Side-chain changes in a minibinder against a GNAT family acetyltransferase

The starting design was an 85-residue helical minibinder set against a mostly helical site near the N-terminus of its target, an acetyltransferase (GNAT) family protein from Actinomycetes.

Target sequence: MPPSPAERSDELAWSILEPLTGRRRERLVAAMAEVERLLMASMVLIAPCPPGDPRARACVRAYARDVARRFDGGFDPALSRPVRDEELVPPAGVFLLATLNAAPVGCGAVKLHPGAPAEIKRVWVSDTVRGLGIGRRMLAELERHAAERGWSAVRLDTNRNLTEAIALYRSAGYREIEPYNSEHYAQHWFEKRLTP

Starting design: SDSRKEEVRAFIRFLKLLAQRILQLIQQGDPENEEELEFLKEGGKAFLWAHVEDNPQFSEVRKIIKKVDEDPEEAVKEFLDYLPD

Modelled complex:
């Protein structure tokens, strides 16, 4: 009987691995895991996306679930200023989607306020690509989109319990500033000046 | 054994990711990535050929490898089909 597709590929893989000792196979597997992480990072694409796209909606829902778990007392959307889709399409803003093999793995948005700094919203990265620098890349892309359109500064607010996000902003050159809004869930406000 | 199965699955996952990256680079067609594409494509081709050249069991893989120079996108798609989910 001919081998199934799974049997053929298993036999190919084992023919490559079998000549190695068990210790060398373990080392090879560990090295391959590191290469996989680097390849995954290089394969993630970040690009503009309509906020009405089902993949964008999925990311926003995942963001909402994440903050609901992490905020003290949960998350009530009525206590936050709503963000409308039209605020996240050019010229009013930009929504960026991160994908890995067409699957959504992250998002972020920037609102482009006439006469004021641009405002970053809804930066989220899936646990499946955690530790690959995708959050920093998303932030850098949002900053680039704002700078290309003539904004000289970006700012944002965040919650004290989003400690990874706070660490990211500080490492990315953001300075903590006085509150510029009265958002219920915000305890930290940051700003970064953009270079042309 | 369980160790063998885990090692084989890890290796197949690795090959699948490499093939997917090569396919992505081919489809993008970005000149800035041409050096990476050539490295991965030629490296992958040579690596697999070294392991299958004299093995009658892997005639399908050899046929795929022989297509890489004339139709790399189709060759990579066929190799991905050779690797199960």

The binder's first helix supplied most of the interface, running from target Trp14 past Met32 to Met43. Its other helices and loops met the target between Ala6 and Ile16. Every structure, gain, loss and neutral effect described here was a computational estimate, not a measurement. Each variant was compared with the parent sequence, meaning the best design up to that point.

The first variant changed arginine 4 to valine and tyrosine 82 to aspartate. Arg4, in the binder's first helix, had rested on target Trp14, and Tyr82, in the fourth, on target Arg8. The predicted consequence for complex formation was a loss. The binder could not be placed reliably, so neither change could be singled out as the cause.

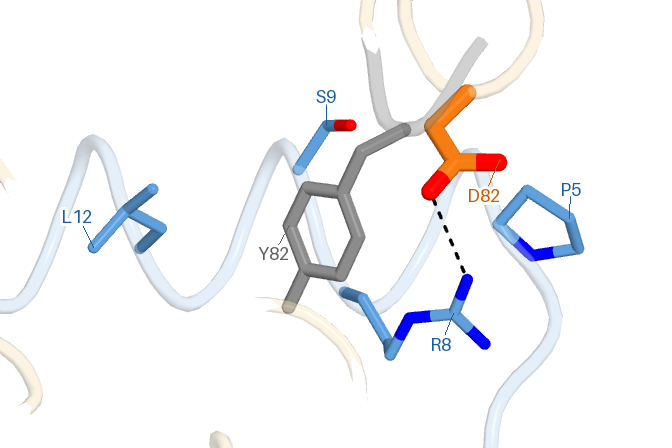
Tyrosine 82 to aspartate, with the old side chain in gray, the new one in orange, and target Pro5, Arg8, Ser9 and Leu12 in blue. These views use one predicted model apiece and draw its polar contacts as dashes; only those that persist from model to model count as bonds in the text.

Isoleucine 12 to lysine replaced a first-helix residue lying against target Ser9, Asp10 and Ala13. With lysine in place, the binder was predicted to outperform the parent sequence. Lys12 stayed against Ser9 and Ala13, hydrogen-bonded to Ser9 and formed a salt bridge with Asp10, while binder Tyr82 also reached Ser9. This polar patch probably favored a partner able to form hydrogen bonds. The change was carried forward.

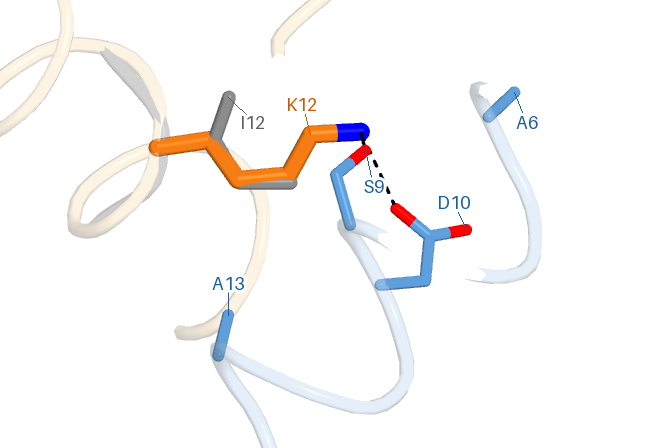
Isoleucine 12 to lysine, beside target Ala6, Ser9, Asp10 and Ala13.

Arginine 4 to threonine shortened the side chain on target Trp14. If tested, this variant was expected to come out about level with the parent sequence. Thr4 still touched Trp14, although binder Val8 lost contact with target Ala13. The tryptophan apparently did not need a long, positive partner. Arg4 was retained.

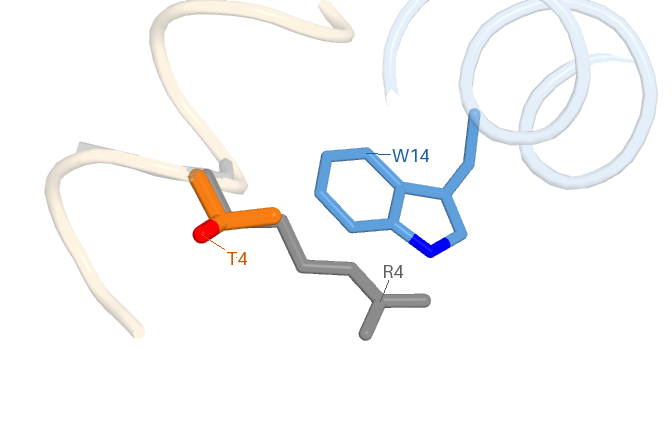
Arginine 4 to threonine, beside target Trp14.

Phenylalanine 11 to lysine altered a first-helix residue seated among target Ala13, Ile16, Leu17 and Met32. The computed effect on binding was a large loss, and no dependable arrangement of the complex emerged. A likely reason was the cost of taking a charged group out of water and surrounding it with nonpolar side chains.

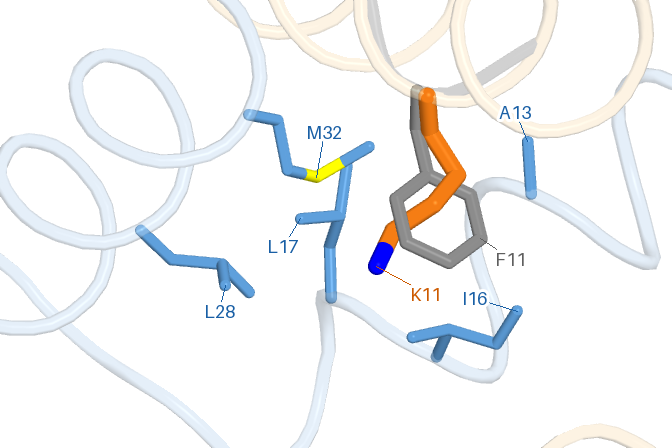
Phenylalanine 11 to lysine, among target Ala13, Ile16, Leu17, Leu28 and Met32.

Phenylalanine 14 to tyrosine added a hydroxyl to the first-helix ring that lay on target Met32 and Val35. With tyrosine there, the binder was predicted to underperform the parent sequence. The ring kept the same partners, but binder Gln57 lost its hydrogen bond to target Glu11. The hydroxyl may have been poorly accommodated on such a hydrophobic surface.

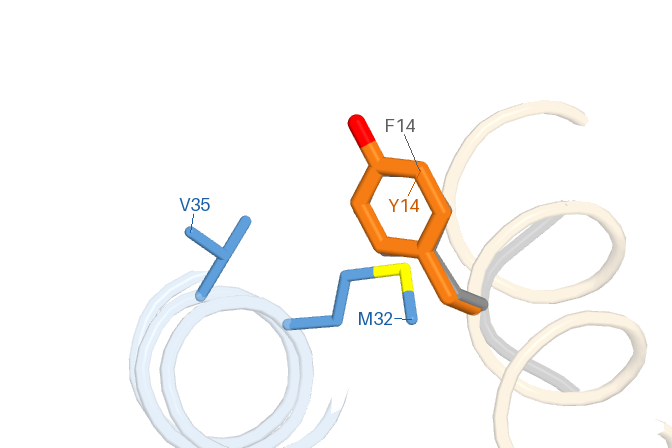
Phenylalanine 14 to tyrosine, against target Met32 and Val35.

Valine 8 to leucine enlarged a first-helix side chain that fitted against target Asp10, Ala13 and Trp14. In a test, the variant would be expected to fall far behind the parent sequence. Leu8 touched the same residues, and binder Gln20 gained a hydrogen bond to target Asn101. However, binder Arg21 lost its packing against target Ser42 and its bond to that residue's backbone, and binder Tyr82 left target Ser9. These distant effects suggested that the extra bulk had shifted how the binder sat.

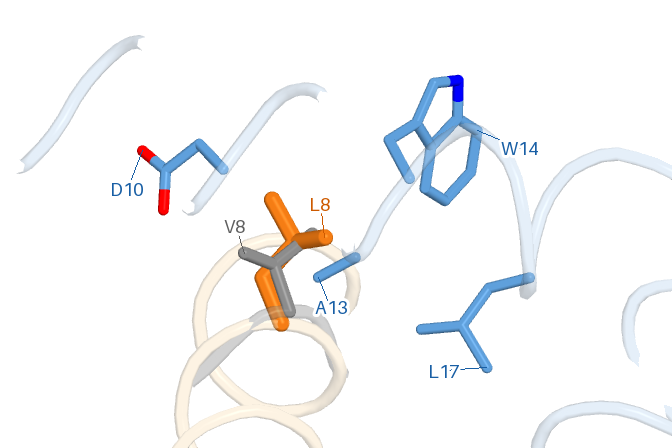
Valine 8 to leucine, near target Asp10, Ala13, Trp14 and Leu17.

Tyrosine 82 to glutamine removed the fourth-helix ring covering target Arg8, Ser9 and Leu12. For complex formation, the modelled result was a loss. Gln82 only grazed target Pro5, Arg8 and Ser9, and the hydrogen bond from binder Gln57 to target Glu11 disappeared. The broad ring probably supplied packing that a smaller polar group could not, consistent with the earlier variant containing Asp82.

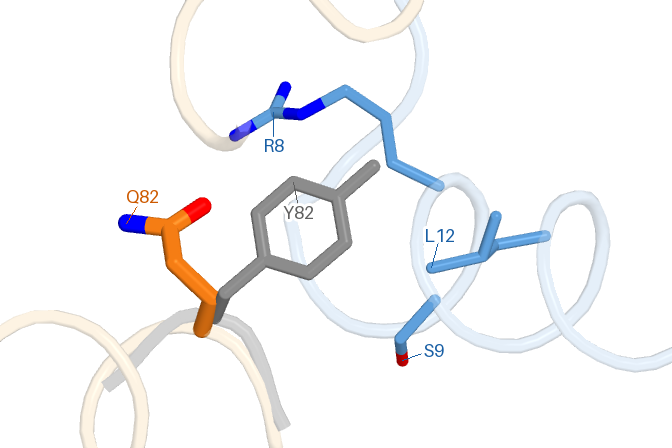
Tyrosine 82 to glutamine, beside target Arg8, Ser9 and Leu12.

Alanine 10 to isoleucine put a branched side chain where the first helix had only brushed target Val29 and Met32. With this change, predicted binding fell far below that of the parent sequence. The binder's placement was too uncertain for contacts to be read. Alanine's light contact may have marked a narrow gap with no room for isoleucine.

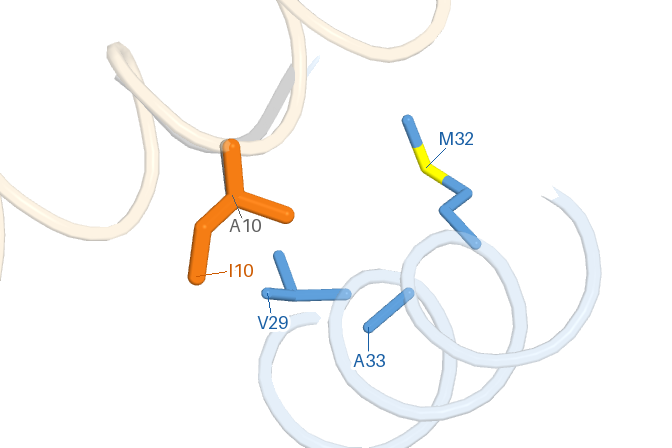
Alanine 10 to isoleucine, facing target Val29, Met32 and Ala33.

Leucine 17 to alanine trimmed a first-helix residue that leaned on target Glu36 and Met40. If tested, this variant was expected to come out ahead of the parent sequence. Ala17 met target Glu36 and Leu39, and binder Gln20 gained contact with target Met43. The smaller side chain plausibly let the binder and target helices settle together more comfortably. Ala17 joined Lys12 in the parent sequence.

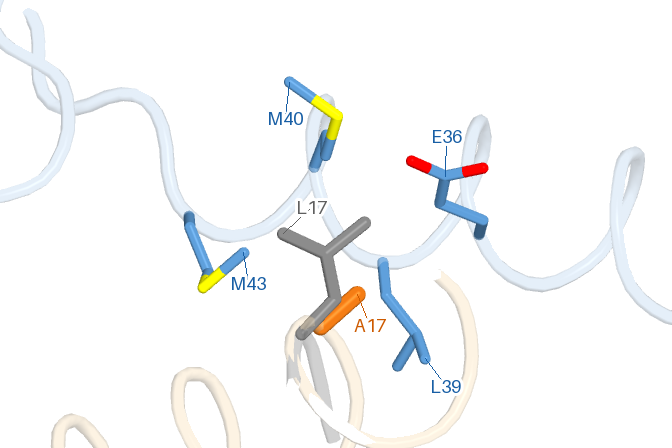
Leucine 17 to alanine, near target Glu36, Leu39, Met40 and Met43.

Glutamine 28 to lysine added a charge at the far end of the first helix, where the glutamine had scarcely reached target Leu45. The predicted consequence for binding was essentially no difference. Lys28 made equally faint contact, so the position seemed too peripheral to matter much. The change was not kept.

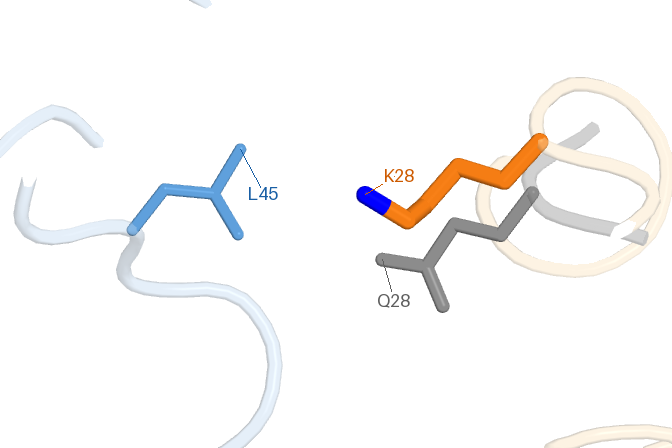
Glutamine 28 to lysine, near target Leu45.

Arginine 4 to glutamate reversed the charge of the residue resting on target Trp14. With glutamate in place, the binder roughly matched the parent sequence in predicted binding. Glu4 preserved the tryptophan contact, which suggested that charge counted for little here. Arg4 again stayed.

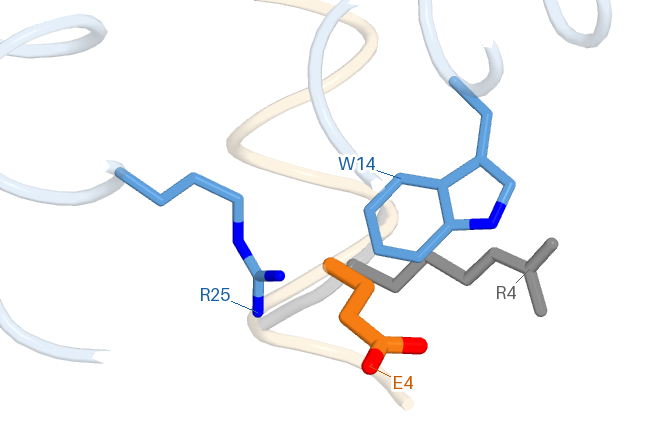
Arginine 4 to glutamate, with target Trp14 and Arg25.

Glutamate 7 to glutamine was paired with phenylalanine 11 to valine, both in the first helix. Glu7 had lain against target Arg25 and Val29, forming a salt bridge with the arginine, and Phe11 had touched target Ala13, Ile16, Leu17 and Met32. The pair was expected to finish ahead of the parent sequence in a test. Gln7 kept its packing without the salt bridge, and Val11 kept Ala13, Leu17 and Met32 but not Ile16. Binder Phe47 now reached target Met32, and binder Phe79 reached target Leu12. A smaller, still nonpolar residue 11 may have let those rings approach, though neither change was tried alone. Both were carried forward.

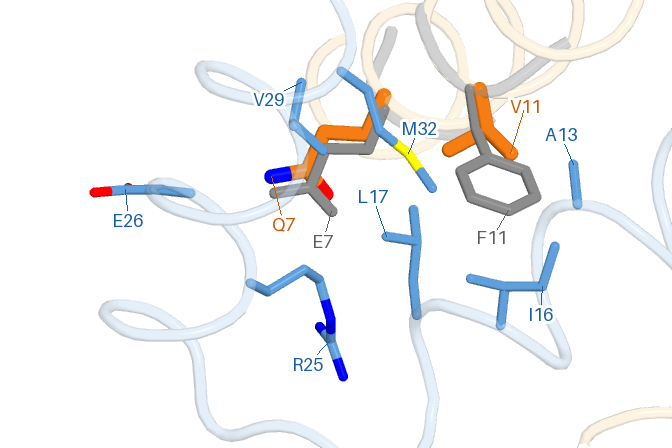
Phenylalanine 11 to valine and glutamate 7 to glutamine, with target Ala13, Ile16, Leu17, Arg25, Glu26, Val29 and Met32.

Leucine 15 to aspartate came with arginine 21 to lysine, again in the first helix. Leu15 had skimmed target Leu12 and Ile16. Arg21 had lain along target Leu39, Ser42 and Met43, hydrogen-bonding to the serine's side chain and backbone. The computed effect on complex formation was about neutral. Asp15 made only slight contact with Ile16, while Lys21 retained Leu39, Met43 and the bond to the Ser42 side chain. Lysine seemed to cover much of arginine's role, and position 15 was probably marginal to the interface. Neither change was adopted.

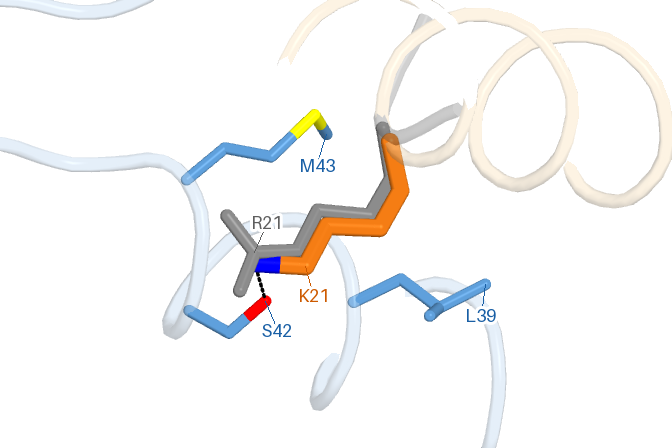
Arginine 21 to lysine, beside target Leu39, Ser42 and Met43.

Phenylalanine 14 to valine and glutamine 24 to asparagine shortened two first-helix side chains. Phe14 had covered target Met32 and Val35, and Gln24 had touched target Met43 and hydrogen-bonded to its backbone. With both in place, the binder was predicted to underperform the parent sequence. Val14 contacted target Met32, Val35 and Glu36, but Asn24 lost the hydrogen bond and hardly reached target Met43 or Asn101. Binder Leu18 also came away from target Leu39. The missing ring, the shorter amide or both could have been responsible.

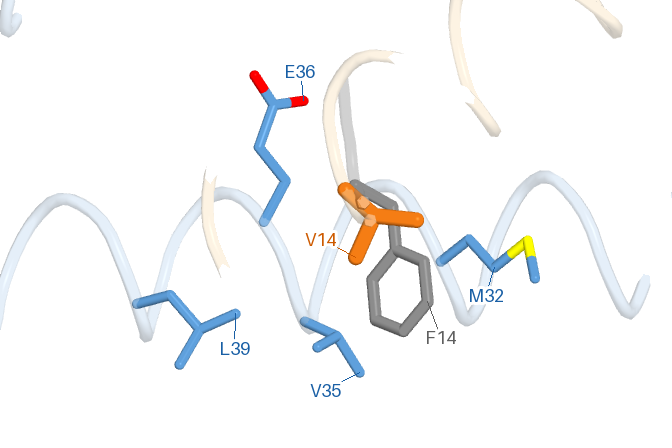
Phenylalanine 14 to valine, among target Met32, Val35, Glu36 and Leu39.

Phenylalanine 58 to leucine changed a binder loop residue that sat on target Glu11, Leu12 and Ser15. If tested, it was expected to run about even with the parent sequence. Leu58 kept Glu11 and Leu12 but not Ser15, and binder Val8 lost target Trp14. Meanwhile, binder Leu15 met target Leu12, binder His51 made a backbone hydrogen bond with target Ser15, and binder Asn55 hydrogen-bonded to target Glu11. These shifts may have cancelled out. Phe58 was retained.

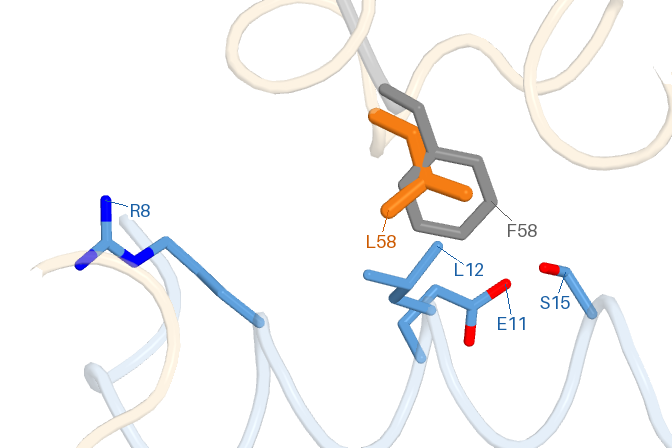
Phenylalanine 58 to leucine, near target Arg8, Glu11, Leu12 and Ser15.

Arginine 4 to leucine was combined with lysine 12 to glutamine. Arg4 had rested on target Trp14, while Lys12 had engaged target Ser9 and Ala13 and formed the salt bridge with Asp10. The predicted consequence for complex formation was no real difference. Leu4 stayed on Trp14, and Gln12 hydrogen-bonded to Asp10 and to the side chain and backbone of Ser9. Binder Val8 lost target Trp14, and binder Pro84 lost target Pro5. Neutral hydrogen bonds appeared able to stand in for the salt bridge, although the paired change left this uncertain. The parent sequence stood.

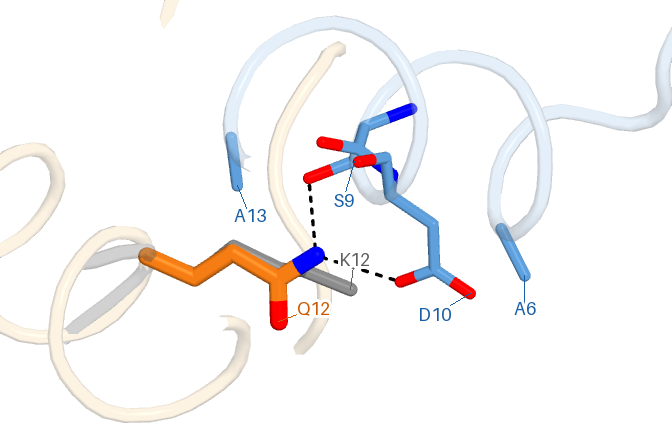
Lysine 12 to glutamine, beside target Ala6, Ser9, Asp10 and Ala13.

The best design overall carried glutamate 7 to glutamine, phenylalanine 11 to valine, isoleucine 12 to lysine and leucine 17 to alanine. It was predicted to bind far better than the starting design, and its interface was modelled with confidence.

Final design: SDSRKEQVRAVKRFLKALAQRILQLIQQGDPENEEELEFLKEGGKAFLWAHVEDNPQFSEVRKIIKKVDEDPEEAVKEFLDYLPD

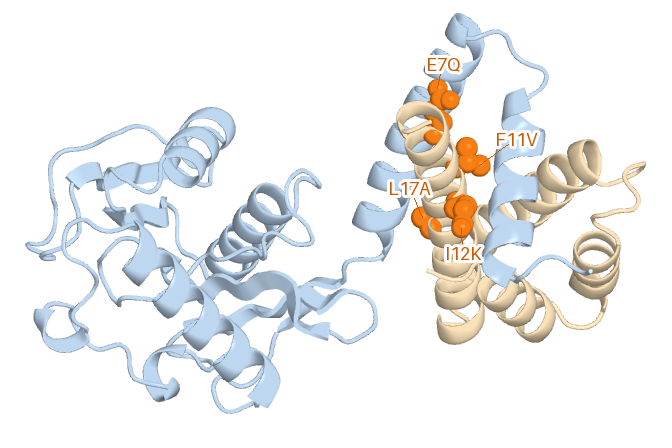
The whole final complex, with the target in pale blue, the binder in pale orange and the side chains that differ from the start as orange spheres.

Against this target, the predictions favored a closely fitting first helix with small nonpolar residues at its apparent tight spots: binder Val8 against target Ala13 and Trp14, binder Ala10 facing target Val29, and binder Ala17 against target Glu36 and Leu39. Binder position 11 suited a hydrophobic residue near target Leu17 and Met32, with valine favored when accompanied by Gln7. Aromatic rings fared best at binder Phe14, over target Met32 and Val35, and at binder Tyr82, over target Arg8, Ser9 and Leu12.

Around that core, the predictions favored a long hydrogen-bonding side chain at binder position 12 for target Ser9 and Asp10. The best design also kept binder Arg21 and Gln24 bonded to target Ser42 and Met43, along with salt bridges, never varied, from binder Arg13 to target Glu36 and from binder Glu60 to target Arg8. Binder positions 4, 28 and 58 tolerated replacement, as did 15 and 21 together. The predictions argued against extra bulk at binder positions 8 and 10, a lysine at 11, a hydroxyl on the ring at 14, shortening 14 and 24 together, and trading the ring at 82 for a smaller polar side chain.